# Fitting a nanobody to an acidic helix on a RidA family protein

How do you hold on to a surface where exposed carboxylates sit among small and aromatic side chains? Cover a carboxylate and it loses water, so it needs a polar partner, while its nonpolar neighbours need a close fit. That is the problem posed by this site on a bacterial RidA family protein. Every structure and binding effect we discuss is computed, and none has been measured.

Here is the target: MGAQTQAVMRNIEVALKAVSAGWGDVVRRTIYTLHPTEFEVITAAIESVWGSQEHPAQTIIGVTGLAVSGLLIEIDVTAAVTRLVM

And here is our starting nanobody: QVQLVESGGGSVQAGGSLRLSCAASGVSSGNYLLGWFRQAPGKQREFVAAISWDTGRTYYADSVKGRFTITRDNAKNTMYLQMDSLKPEDTAVYYCNALKFRGQQIAKSYWGQGTQVTVSS

Co-folded model of the target and the binder:
Amino acid sequence: MGAQTQAVMRNIEVALKAVSAGWGDVVRRTIYTLHPTEFEVITAAIESVWGSQEHPAQTIIGVTGLAVSGLLIEIDVTAAVTRLVM
Amino acid sequence: QVQLVESGGGSVQAGGSLRLSCAASGVSSGNYLLGWFRQAPGKQREFVAAISWDTGRTYYADSVKGRFTITRDNAKNTMYLQMDSLKPEDTAVYYCNALKFRGQQIAKSYWGQGTQVTVSS
């Protein structure tokens, strides 16, 4: 669980950087997992990657399966990016 | 106000042991997960171990299972990390962390200043 959660969060970091966003721009985190009662280890793994003291609203949803065999977790984020015209 | 102060870091030879302490002032029972993270130079910060402050349930990274033991002393508001069978790969700055929950949400996170652990071969 923890290693997959860290990998997902690192991929999200890459995606955020691609649009000039950071962890502080994330306004929502949605977690889909086969094991929702493992939320403490999921949260610890998120914290290991997370670069802000503030955490967004979070929903953890238990699912019966994920699209790829062996996946335990998928995480979506929504970011609000402010564009300044210089 | 939650404040976290790490101690017990130092240098040790491979196969040796160290015990880290985290004095966690302002932490009340319930709604907290306390833990240890580490960061080696040029590497990303990684999770080491965590303990639920209310239930005492423990969590470990696979790389430290069987070697490290996390405990708490509620009377002293202190968390401990016993590190045995240390390897050079365990060399890092170790950070104490506290996550405050509101239900299933993370309300706030807190970090200590870090303590250096060096394991020489």
């Amino acid at each position: 669980m923890g290693a997959q959660t860290q990998a997902v969060m690192r991929n999200i970091e890459v995606a955020l950087k691609a649009v000039s966003a950071g962890w502080g721009d994330v306004v929502r985190r949605t977690i889909y997992t086969l094991h929702p009662t493992e939320f403490e280890v999921i949260t610890a793994a998120i914290e290991s990657v997370w670069g802000s003291q503030e955490h967004p609203a979070q929903t953890i949803i238990g699912v019966t399966g994920l699209a790829v065999s062996g996946l335990l977790i998928e995480i979506d984020v929504t970011a609000a990016v402010t564009r300044l015209v210089m | 106000q939650v404040q976290l102060v790490e101690s017990g870091g130092g240098s040790v030879q491979a196969g040796g042991s160290l015990r880290l302490s985290c004095a966690a002032s302002g932490v009340s029972s319930g709604n907290y997960l306390l833990g240890w993270f580490r960061q080696a130079p040029g590497k990303q910060r990684e999770f080491v171990a965590a303990i639920s402050w209310d239930t005492g349930r423990t969590y470990y990274a696979d790389s430290v299972k069987g070697r490290f033991t996390i405990t708490r002393d509620n009377a002293k508001n202190t968390m401990y990390l016993q590190m045995d069978s240390l390897k050079p790969e365990d060399t890092a700055v170790y950070y104490c962390n506290a996550l405050k929950f509101r239900g299933q949400q993370i309300a706030k996170s807190y970090w200590g200043q870090g303590t250096q652990v060096t394991v020489s071969s």

We number sequentially along each chain, without an antibody numbering scheme. The binder lies across a target helix carrying F39, E40, T43, A44 and E47, and its CDR3 reaches the following loop and strand. Each design makes one swap in the reference, our best design so far.

## R57Q

We begin with R57Q in CDR2, which is predicted to weaken binding. The binder's arginine only grazes target T37, yet with glutamine no reliable pose emerges. Positive charge may help near target E40, but the contacts do not establish that. We keep the arginine.

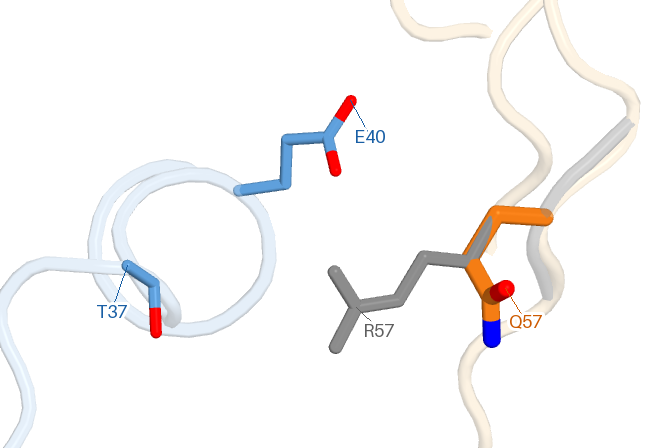
R57Q, laid onto the reference pose, is shown near target T37 and E40, with the old side chain gray, the new one orange and target residues blue. These views use one predicted model apiece and draw its polar contacts as dashes; the text follows the consensus of the predictions, so the two can differ.

## S29F

Predicted binding stays about the same with S29F in CDR1. Neither serine nor phenylalanine settles against the target, so the ring apparently has nothing to cover. The reference stands.

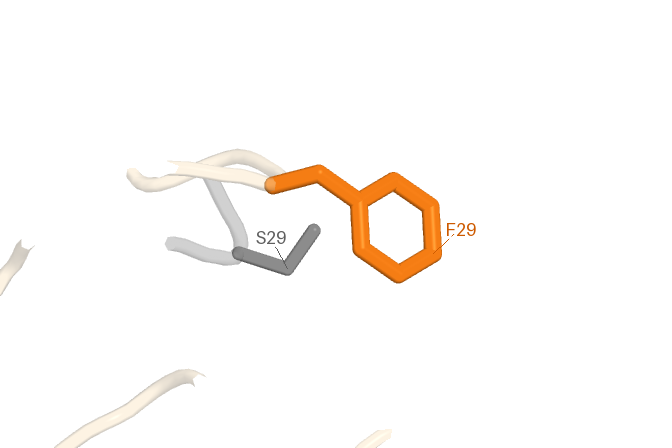
S29F is shown with no target residue near enough to draw.

## Q104A

Q104A, in CDR3, also makes little predicted difference. The glutamine just brushes target Q58, whereas alanine touches target F39 and hydrogen-bonds to Q58 through its backbone. Binder F101 also reaches target E40. These contacts bring no clear advantage, so glutamine stays.

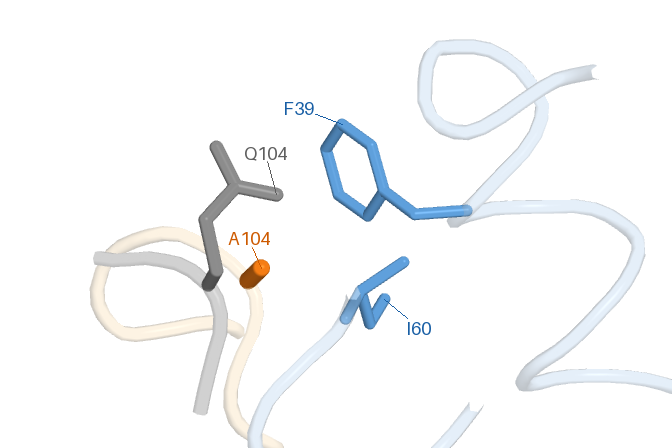
Q104A is shown beside target F39 and I60.

## F101Y

Adding a hydroxyl in CDR3 with F101Y is predicted to strengthen binding. Phenylalanine rests against target F39 and T43. Tyrosine keeps that footing, extends to E40 and hydrogen-bonds to T43, while binder S52 gains a hydrogen bond to target E40. A ring with a polar tip plausibly suits this mixed surface. This becomes the reference.

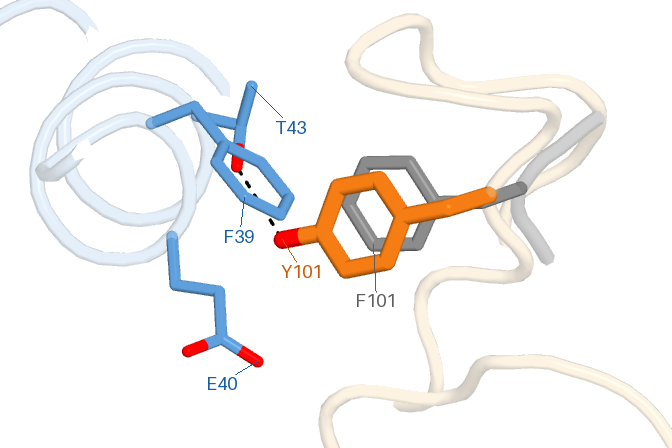
F101Y is shown with target F39, E40 and T43.

## N31Y

N31Y, in CDR1, leaves predicted binding essentially unchanged. Asparagine has no lasting contact, while tyrosine meets target F39 and hydrogen-bonds to E40. Polar contacts also form elsewhere, including a salt bridge from binder K108 to target E54, but binder Y101 loses touch with E40. Gains and losses may cancel, and we keep asparagine.

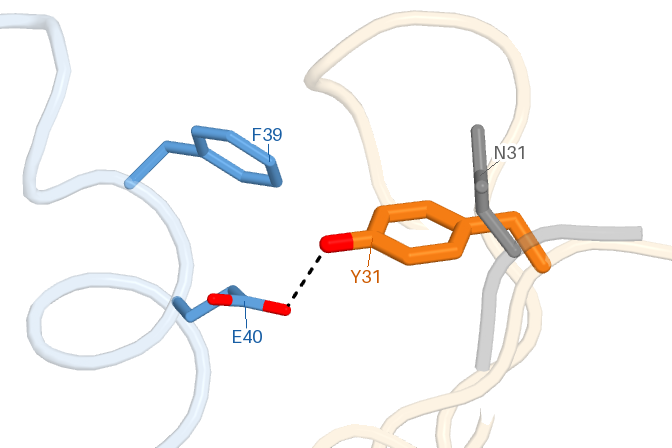
N31Y is shown next to target F39 and E40.

## S109P

S109P, in CDR3, is predicted to weaken binding sharply. The serine hydrogen-bonds to target E47, and with proline the complex has no dependable pose. Proline lacks both the hydroxyl and the backbone NH, and it restricts the chain. Any of these could matter. Serine stays.

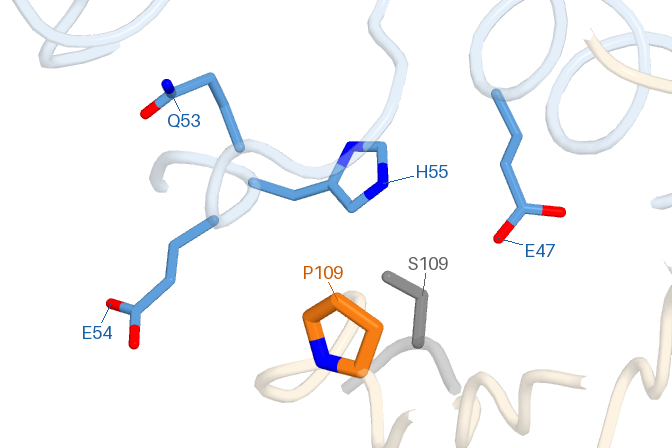
S109P is shown with target E47, Q53, E54 and H55.

## A107V

We get stronger predicted binding from A107V in CDR3. Alanine makes no persistent contact, and valine merely skims target E54, so the gain is probably indirect. Binder Q104 now meets target T59 and hydrogen-bonds to the backbone of I60, and binder R45 bonds to the backbone of target S48. Meanwhile, binder S52 and Y101 let go of target E40, and Y101 loses its hydrogen bond to T43. Perhaps the branched valine favors an extended CDR3. We carry it forward.

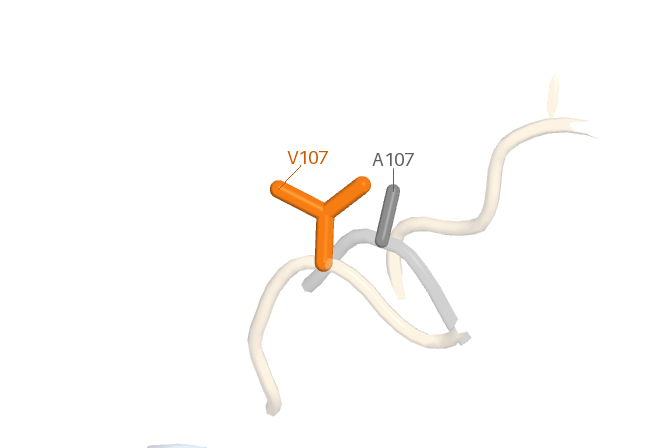
A107V is shown with no target residue within drawing range.

## N97G

N97G, at the base of CDR3, is predicted to weaken binding greatly. Asparagine lies against target E47 and hydrogen-bonds to it, and glycine does neither. The recently gained contacts of binder R45 and Q104 vanish too, and hydrogen bonds to target E13, E40 and T43 do not compensate. A covered carboxylate has probably lost a needed partner, and glycine may also loosen the loop. We retain asparagine.

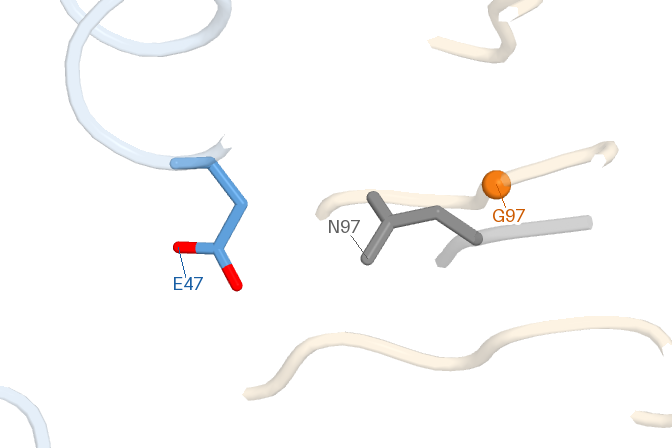
N97G is shown opposite target E47.

## I106L

Moving a methyl group in CDR3 with I106L is predicted to strengthen binding. Isoleucine touches target T43 and H55, and leucine adds F39. Around it, binder L33 reaches target T43, binder L99 reaches target H55, and binder V107 forms a backbone hydrogen bond with H55. Branching farther from the backbone seems to fit this patch better. Leucine joins the reference.

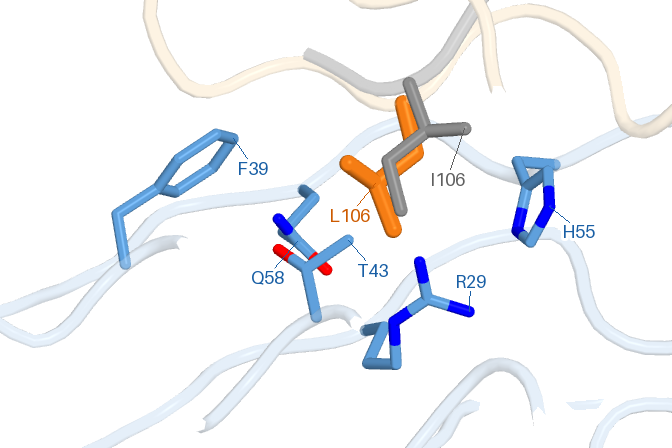
I106L is shown among target R29, F39, T43, H55 and Q58.

## S28T

With S28T in CDR1, predicted binding hardly moves. Neither side chain holds a contact with the target, so the extra methyl presumably faces nothing useful. We leave serine in place.

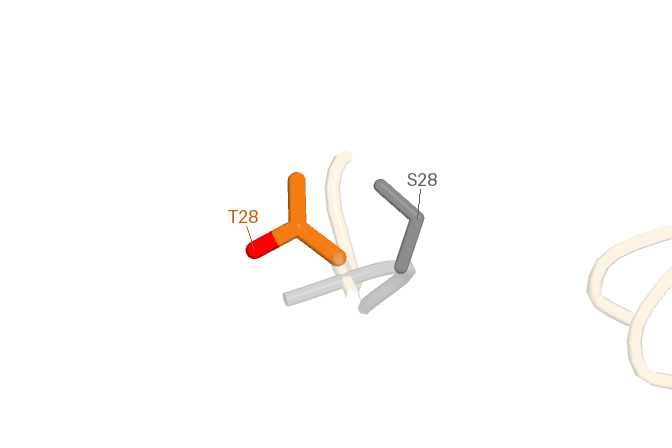
S28T is shown with no target residue close enough to include.

## S109R

S109R is predicted to weaken binding. In the current reference, the serine hydrogen-bonds to target E47 and H55 and pairs backbone to backbone with Q53. Arginine forms a salt bridge with E47, bonds to H55 and to the backbone from G51 to Q53, and leans on S52 and E54.

That sounds attractive, but look at the framework. Binder F37 shifts off target E47 and S48 toward G51, and binder Q44 loses its hydrogen bond to target R10. The long side chain seems to fit only by displacing the binder, so serine remains.

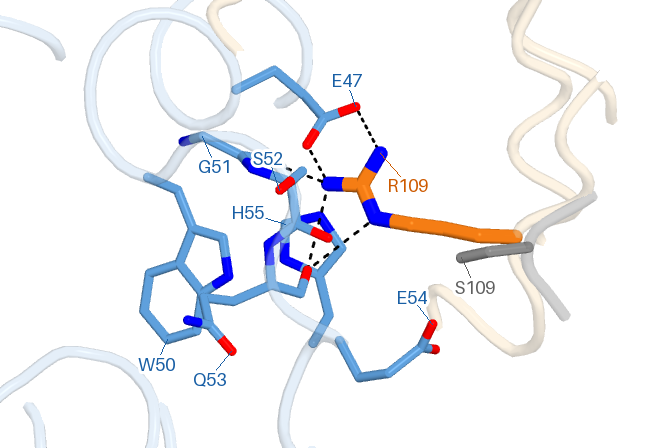
S109R is shown with target E47 and the W50 to H55 loop, with the old binder laid onto the new pose.

## L33V

Shortening a CDR1 side chain with L33V gives weaker predicted binding. Leucine covers target E40 and T43, while valine has no stable contact, presumably because it falls short of the helix. Binder R45 also loses its bond to target S48, and binder Q104 releases target T59 and I60. We keep leucine.

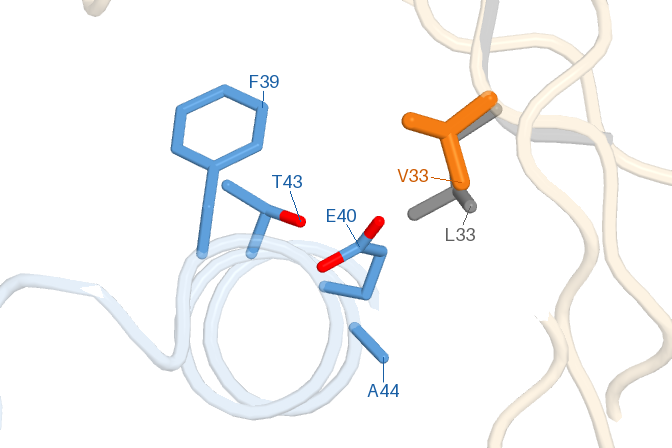
L33V is shown facing target F39, E40, T43 and A44.

## Y101F

Y101F undoes our earlier swap and is predicted to weaken binding substantially. Here tyrosine contacts only target F39, while phenylalanine touches F39, E40 and T43. However, binder L33 loses target T43, and binder R45 loses hydrogen bonds to target R10 and S48.

Both comparisons favor tyrosine, yet its bond to T43 is absent from this reference, so that bond cannot be the whole explanation. The contacts leave the cause open. Tyrosine stays.

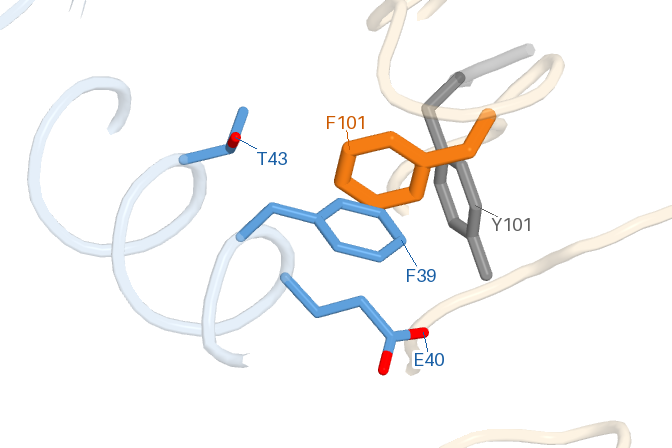
Y101F is shown against target F39, E40 and T43.

## S109E

Predicted binding falls steeply with S109E. Serine bonds to target E47, H55 and Q53, whereas glutamate yields no trustworthy pose. Repulsion from E47 is a likely contributor. Taken with proline and arginine, this suggests that the position needs a small, neutral hydrogen-bond donor, and we keep ours.

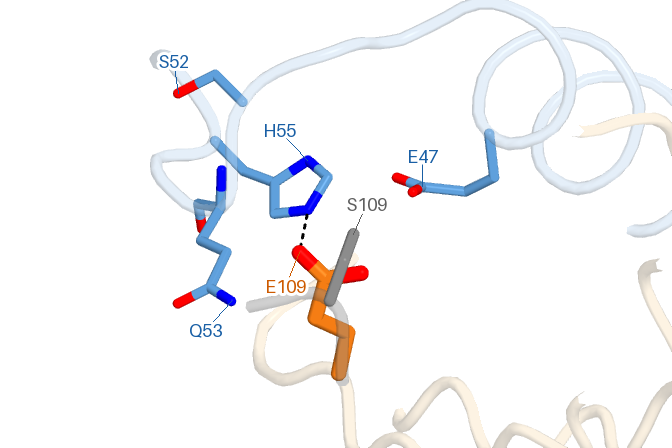
S109E is shown near target E47, S52, Q53 and H55.

## L99V

L99V, in CDR3, is predicted to strengthen binding. Leucine touches target T43, E47 and H55, and valine keeps only T43 and E47. Binder N97 loses its close packing with target E47, and the backbone hydrogen bonds from binder R45 to target R10 and binder V107 to target H55 disappear. These losses do not explain a gain, though valine might ease crowding or suit the local strand. We adopt it.

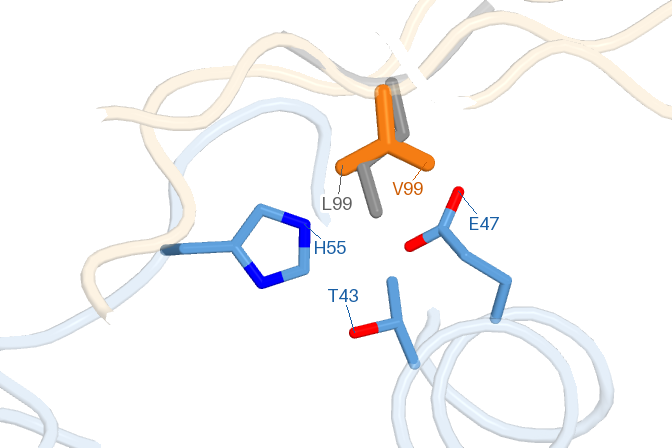
L99V is shown with target T43, E47 and H55.

## K108R

K108R, in CDR3, has no appreciable effect on predicted binding. Both side chains lie along target Q53 and form a salt bridge with E54. Arginine adds a hydrogen bond to Q53, and binder V107 regains its backbone bond with target H55. Either positive residue seems to serve, and lysine stays.

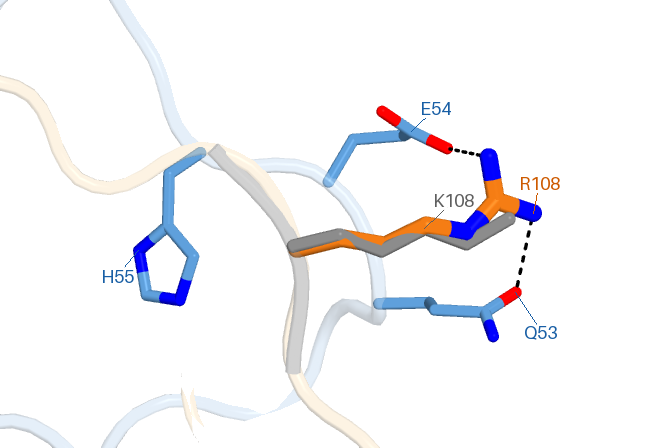
K108R is shown beside target Q53, E54 and H55.

## What this target wants from a binder

Our best design carries L99V/F101Y/I106L/A107V, all in CDR3. Its modelled interface is confident, and it is predicted to bind far more strongly than the start.

Its sequence is: QVQLVESGGGSVQAGGSLRLSCAASGVSSGNYLLGWFRQAPGKQREFVAAISWDTGRTYYADSVKGRFTITRDNAKNTMYLQMDSLKPEDTAVYYCNAVKYRGQQLVKSYWGQGTQVTVSS

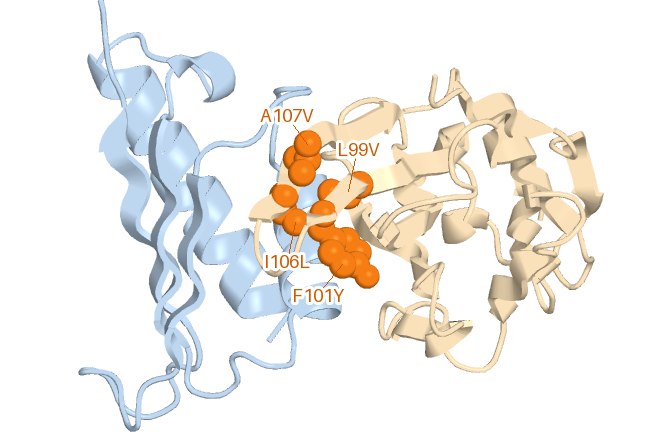
The whole final complex shows the target in pale blue and the binder in pale orange, with the changed side chains as orange spheres.

The predictions favor compact, neutral hydrogen-bond donors around target E47, supplied by binder N97 and S109. Over target F39, E40, T43 and H55, they favor well-matched shapes: leucine at binder positions 33 and 106, valine at 99 and tyrosine at 101. Valine at 107 appears to help indirectly, and either lysine or arginine at 108 can pair with target E54.

Binder Q104 and Q105 hold the target strand from Q58 to I60. Binder F37, F47 and Y59 cover the helix, with Q44 and R45 adding hydrogen bonds, although we have not tested these five by swaps.

The predictions argue against proline or long charged side chains at binder position 109, removing the side chain at 97, shortening 33, dropping the hydroxyl at 101 and trading R57 for glutamine. The swaps at 28, 29 and 31 offer little. Above all, they favor a good fit across the whole interface, since extra contacts at one position can come with losses elsewhere.